Fitting a helical minibinder to a DUF6916 domain

This site asks a binder to cover greasy side chains while satisfying the polar groups among them. It lies on a DUF6916 domain-containing protein from Derxia, where strands bearing valine, threonine, tyrosine and histidine adjoin a loop carrying leucine and methionine. Every structure and binding outcome here comes from a model, and none is measured.

Target sequence, possibly one domain of the protein: MNLPDASRLRALIGRDFDFAAPGAGSFAARLDHVTDGLPMDAGYRCYRAQFVVDGAWAMQANYRVTAPDGEVWQLLLTPVRPGADGRPVLEAVVHTHVSQASGDNT

Starting binder, 63 residues: SIEELQQKLIDMVKKSNLSPEQKAQFLQQAFSAMNAASEKEAEKLFKEYAKKLKQLEKERAKQ

A model of the two together, with the target as the first chain:
Amino acid sequence: MNLPDASRLRALIGRDFDFAAPGAGSFAARLDHVTDGLPMDAGYRCYRAQFVVDGAWAMQANYRVTAPDGEVWQLLLTPVRPGADGRPVLEAVVHTHVSQASGDNT
Amino acid sequence: SIEELQQKLIDMVKKSNLSPEQKAQFLQQAFSAMNAASEKEAEKLFKEYAKKLKQLEKERAKQ
């Protein structure tokens, strides 16, 4: 199961994703933005993806996330501050070791 | 601030004996929790994750 990279996610901003987890049910959420996170060093990548939930509830879980193109990921989402309109926001932090570019100078 | 606490945790993880993949997963989990917290709660979480890091290092050293 692969994790998405930041450029793939940025291409999907504004799109609806499906979320499902045991005990948390299923729902849709719209990818609102992707921002740089804090990587440990140049051998790691870190980004934050925030999803605005269409509904009243959002709970922390490891979700099966289905992208609009059908790609599926397993991501930990945590509730963060609600958006400006009061809708719940879930955030995924992705922090990965760069396995294919190990020893990369950038 | 929360970013300052996260940088301090990075410094600790860099010095640890964890594998690169364990370091990646540890910080991902810690940052997910800390980003969801207030600044006051983030200090508590920092201390909890720092303690967990020491326990993981101790367990890895036994292996």
């Amino acid at each position: 199961m692969n994790l998405p990279d930041a450029s793939r996610l940025r291409a999907l901003i504004g799109r609806d994703f499906d979320f499902a987890a045991p005990g948390a049910g299923s729902f849709a959420a719209r990818l609102d933005h992707v921002t740089d996170g804090l990587p440990m060093d140049a051998g790691y990548r870190c980004y934050r993806a925030q999803f605005v939930v269409d509904g009243a509830w959002a709970m922390q879980a490891n979700y099966r996330v289905t992208a609009p193109d059908g790609e599926v990921w397993q991501l930990l989402l945590t509730p963060v501050r609600p958006g400006a309109d009061g809708r719940p926001v879930l955030e995924a932090v992705v922090h990965t070791h760069v396995s294919q570019a190990s020893g990369d100078n950038t | 601030s929360i970013e300052e606490l996260q940088q301090k945790l990075i410094d600790m993880v860099k010095k640890s004996n964890l594998s690169p993949e364990q370091k990646a997963q540890f910080l991902q989990q810690a940052f997910s929790a800390m980003n969801a917290a207030s600044e006051k709660e983030a200090e508590k979480l920092f201390k909890e994750y720092a303690k967990k890091l020491k326990q993981l290092e101790k367990e890895r050293a036994k292996q």

Initially, binder I10, V13 and K14 on helix 1, with K23, L27 and F31 on helix 2, gather around the target's loop residues L38 and M40. Binder P20, A24, Q28, S32 and N35, also on helix 2, face the strands. Substitutions are always in the binder, and each round builds on the current lead, the best design so far.

Round 1 changes K to Q at position 23, A to Y at 24 and N to Y at 35, sharply lowering predicted affinity relative to the starting lead. The original residues touch target M40, nestle against target Y44 and T96, and hydrogen-bond to target E91, respectively. The variant has no reliable pose, so crowding by the tyrosines is only a guess.

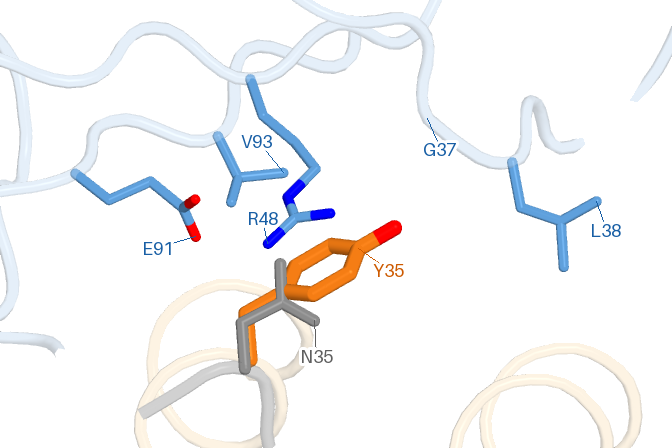
N to Y at position 35 near target L38, R48, E91 and V93, with the old side chain gray, the new one orange and target residues blue. In every panel, a dashed line is a polar contact in that particular model; the text counts only contacts that most of the models share.

Round 2 tries K to L at position 14, P to R at 20 and Q to F at 28. The computed verdict is strongly destabilizing for binding. The model cannot place this variant with confidence. Binder K14 and P20 normally touch target M40 and H97, while Q28 hydrogen-bonds to the backbone of target H95, which phenylalanine's side chain cannot do.

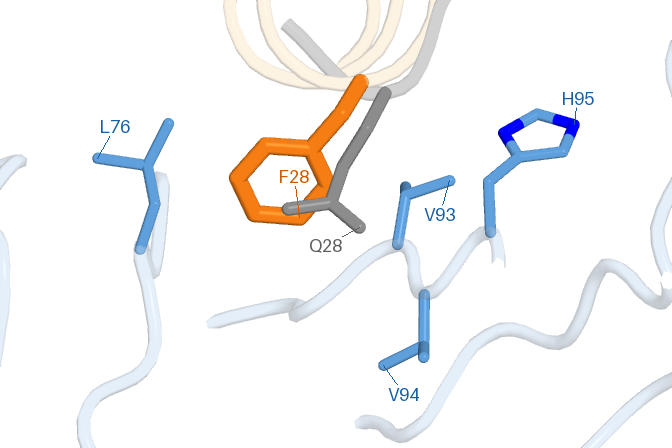
Q to F at position 28, with target L76, V93, V94 and H95.

In round 3, with Q to K at position 6 and F to W at 31, the modelled complex seems more tightly bound. Binder K6 rests against target L38, which glutamine only grazed. W31 keeps phenylalanine's contact with L38, reaches target V93 and hydrogen-bonds to the L38 backbone. Tryptophan's large ring and NH donor plausibly suit this partly polar surface, though either substitution could be responsible. Both enter the current lead.

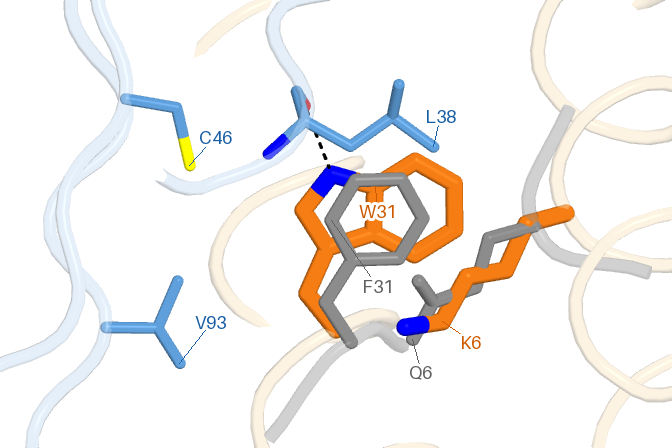
F to W at position 31 and Q to K at 6, with target L38, C46 and V93.

The round 4 variant, E to D at position 3, E to Q at 21 and A to T at 24, is predicted to be much less able to bind. Binder position 3 makes no lasting contact, and 21 loses its faint touch on target H97. T24 keeps its backbone bond to target H95 but loses target Y44, as does the backbone of binder P20. A branched side chain may fit poorly here.

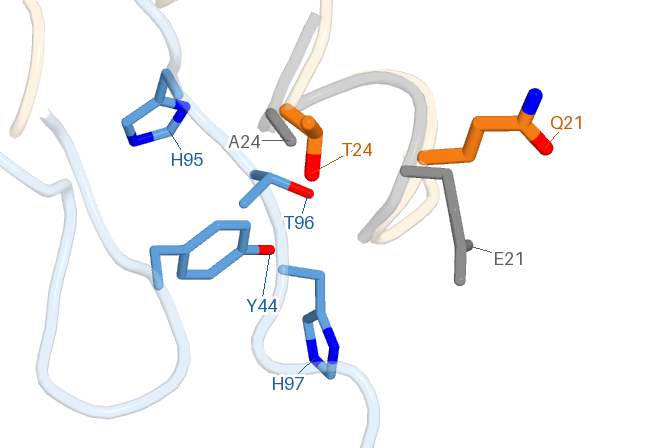
A to T at position 24 and E to Q at 21, with target Y44, H95, T96 and H97.

For predicted binding, round 5's P to A at position 20 and N to R at 35 are detrimental. Binder A20 preserves proline's contacts, whereas R35 trades the hydrogen bond to target E91 for packing on target T78 and V80. That trade is the likelier cost; the opposite charges form no salt bridge.

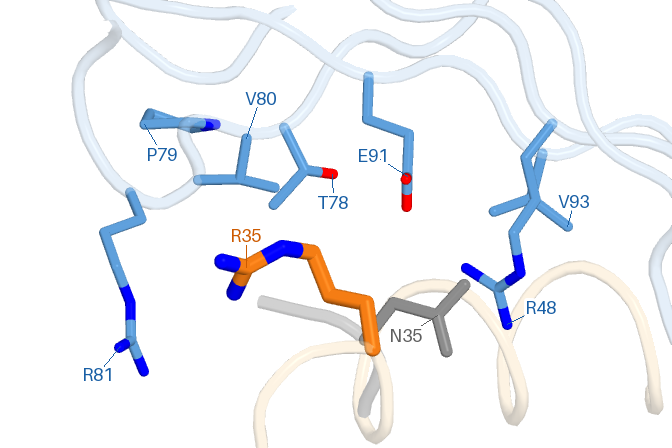
N to R at position 35, with target T78, V80 and E91.

In round 6, predicted binding after A to G at position 24, Q to A at 28 and W to F at 31 is worse than the current lead's. Each trims the interface. Binder G24 stops packing on target Y44 and T96, A28 loses target V93, V94 and the H95 backbone bond, and F31 loses V93 and the L38 backbone bond.

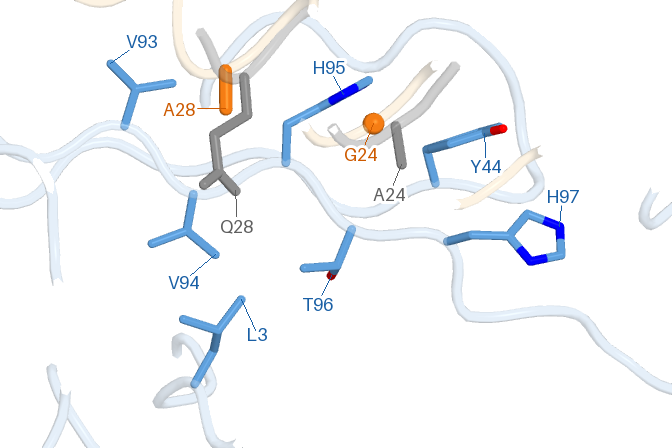
A to G at position 24 and Q to A at 28, with target Y44 and V93 through H97.

Round 7 pairs E to Q at position 21 with A to N at 24, and predicted affinity falls far below the current lead's. Binder N24 packs against target Y44, H95 and T96 and hydrogen-bonds to H95, but P20 loses Y44 and H97, and Q21 loses H97. The larger residue may lever this end of helix 2 away, though Q21, shared with round 4, could contribute.

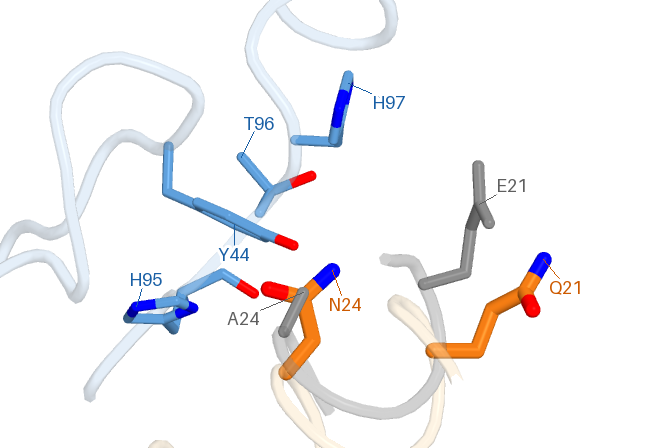
A to N at position 24 and E to Q at 21, with target Y44, H95, T96 and H97.

Round 8 enters K to E at position 6, E to D at 21 and L to A at 27, which are predicted to destabilize binding greatly. No dependable pose emerges. Binder L27 spans target M40 and H95, a gap alanine probably cannot fill, and the charge reversal beside target L38 may also matter.

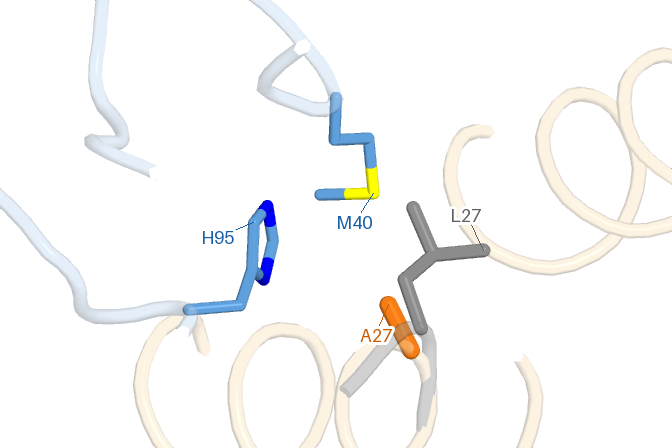
L to A at position 27, with target M40 and H95.

With round 9's E to R at position 21, L to F at 27 and N to E at 35, the modelled complex seems far more loosely bound. Its arrangement is uncertain. Binder F27 may crowd target M40 and H95, while E35 puts an acid where asparagine bonded to the acidic target E91.

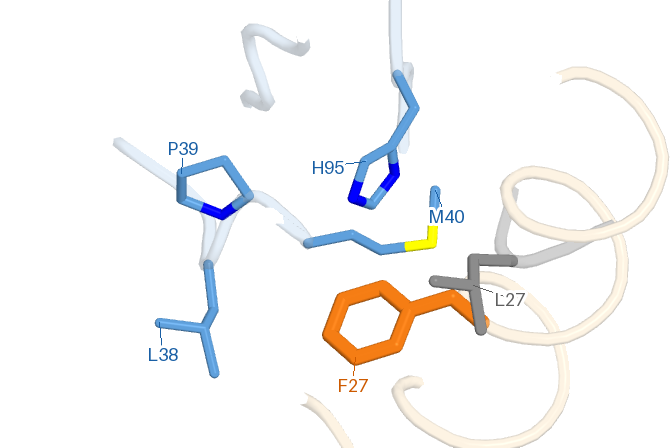
L to F at position 27, with target L38, P39, M40 and H95.

Round 10's variant, I to L at position 10, K to R at 23 and L to F at 27, is expected to be far less able to bind. All three original residues touch target M40, and no trustworthy pose remains. Shape, beyond chemical class, appears to matter around this methionine.

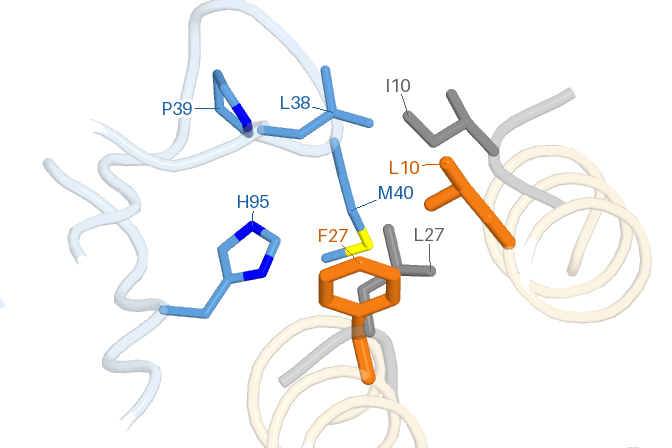
L to F at position 27 and I to L at 10, with target L38, P39, M40 and H95.

In round 11, Q to E at position 22, A to E at 24 and W to F at 31 are highly detrimental to predicted binding. The model settles on no pose. Binder Q22 has no steady contact to lose, so suspicion falls on a charge pressed against target Y44 and T96 and on removing tryptophan's bond to target L38.

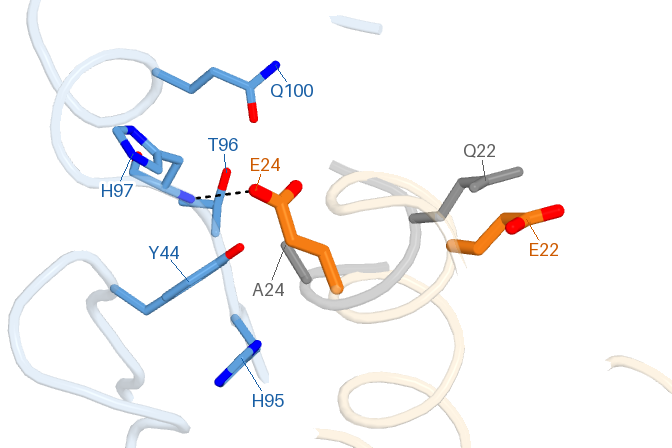
A to E at position 24 and Q to E at 22, with target Y44, H95, T96 and H97.

In round 12, predicted binding after L to P at position 5, S to A at 32 and K to P at 47 is better than the current lead's. Binder S32's backbone bond to target T78 gives way to A32 packing on target V93, a sensible partner for a methyl group. Positions 5 and 47, in helices 1 and 3, make no steady target contact before or after. Prolines can bend helices, so an indirect effect is possible. All three are carried forward.

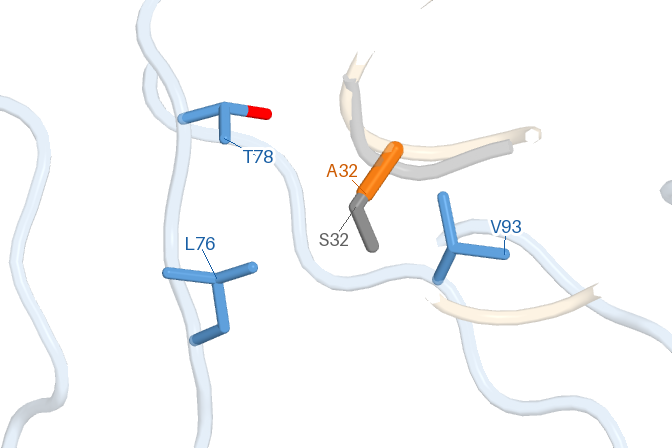
S to A at position 32, with target L76, T78 and V93.

Round 13 makes K to F at position 6, K to Y at 23 and A to V at 36, steeply lowering predicted affinity. Binder Y23 hydrogen-bonds to the backbone of target L38 and P39, and V36 on helix 2 firms up a touch on target V80. But the binder shifts: F6 leaves L38, and I10, V13 and K14 leave target M40. The new contacts apparently cannot replace helix 1's grip.

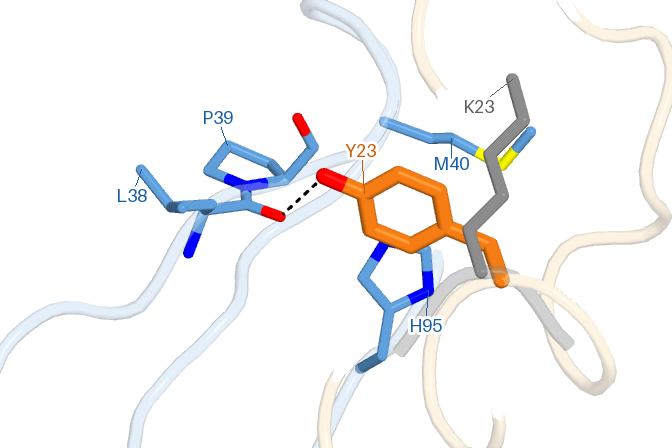
K to Y at position 23, with target L38, P39, M40 and H95, the old binder laid onto the new pose.

Round 14 tests K to R at position 14 and A to S at 24. The computed verdict is destabilizing. Binder R14 exchanges packing on target M40 for a bond to its backbone and a salt bridge with target D41. S24 adds hydrogen bonds to the backbone of target H95 and T96. The contacts do not explain the decline, though stripping water from polar groups can cost more than new bonds repay.

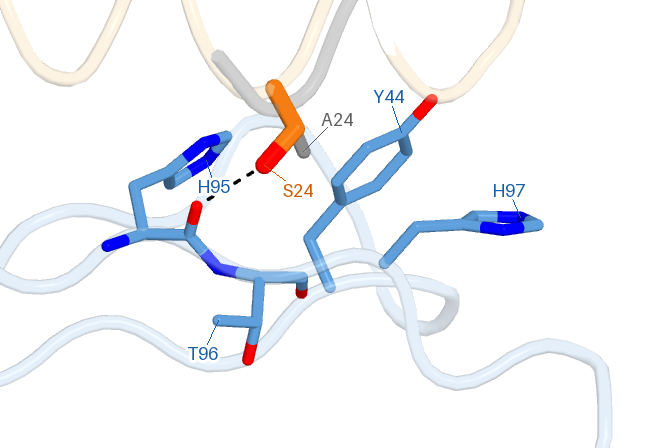
A to S at position 24, with target Y44, H95, T96 and H97.

With K to F at position 6, Q to T at 28 and N to L at 35, round 15's modelled complex seems much looser. Binder F6 still touches target L38, but the shorter T28 loses its bond to target H95, and L35 touches target E91 without a hydrogen bond. Binder A24 also loses its H95 bond, and W31 bonds to E91 instead of L38, suggesting a disturbed seating of helix 2.

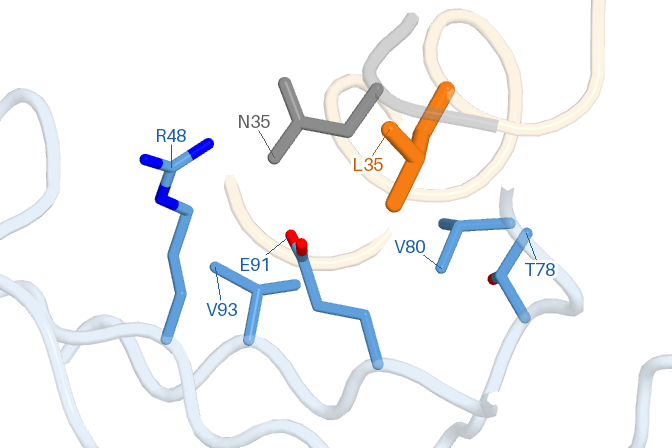
N to L at position 35, with target R48, T78, V80, E91 and V93.

Round 16's variant, K to F at position 23, Q to E at 28 and N to Q at 35, is predicted to be much less able to bind. Its placement is unresolved. Binder E28 lacks the amide donor that probably serves target H95's backbone, while F23 adds bulk beside target M40 and Q35 lengthens target E91's partner.

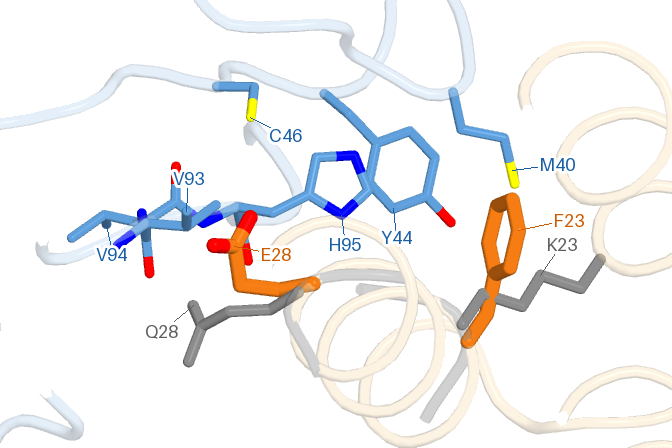
Q to E at position 28 and K to F at 23, with target M40, Y44, V93, V94 and H95, the variant laid onto the earlier design's pose.

In round 17, K to I at position 6, P to L at 20 and N to E at 35 are severely detrimental to predicted binding. No convincing pose shows what becomes of the contacts with target L38, Y44 and H97. As in round 9, binder E35 may repel target E91.

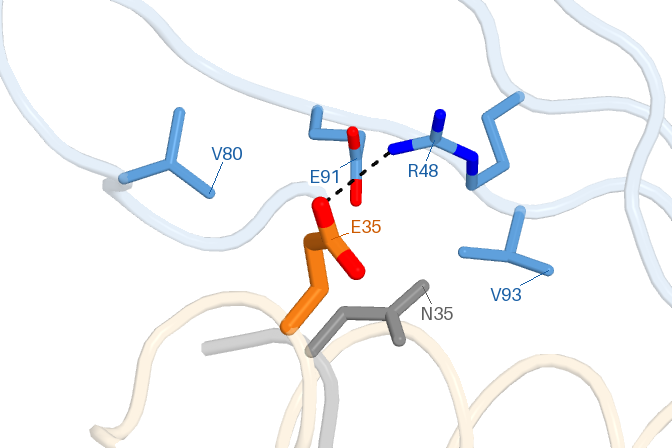
N to E at position 35, with target R48, V80, E91 and V93.

The best design is round 12's, combining P5, K6, W31, A32 and P47. It has a confidently modelled interface and is predicted to bind far better than the starting binder.

Final sequence: SIEEPKQKLIDMVKKSNLSPEQKAQFLQQAWAAMNAASEKEAEKLFPEYAKKLKQLEKERAKQ

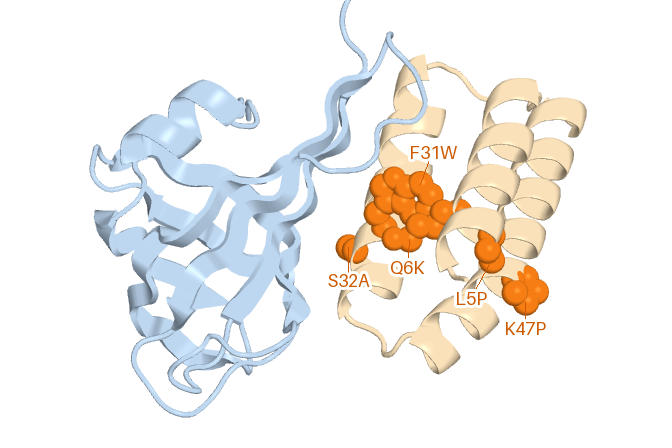
The final complex, with the target pale blue, the binder pale orange and side chains differing from the start as orange spheres.

The predictions favor enclosing target L38 and M40 with aliphatic surface from binder I10, V13, L27 and lysines 6, 14 and 23, plus W31 bonding to the L38 backbone. Along the strands they favor compact P20, A24 and A32, with Q28 bonding to target H95 and N35 to target E91. They disfavor resizing 24 or 27, aromatics at 23, acids at 28 or 35, and extra polar bonds gained at the expense of existing packing. Since no substitution is tested alone, these preferences remain inferences.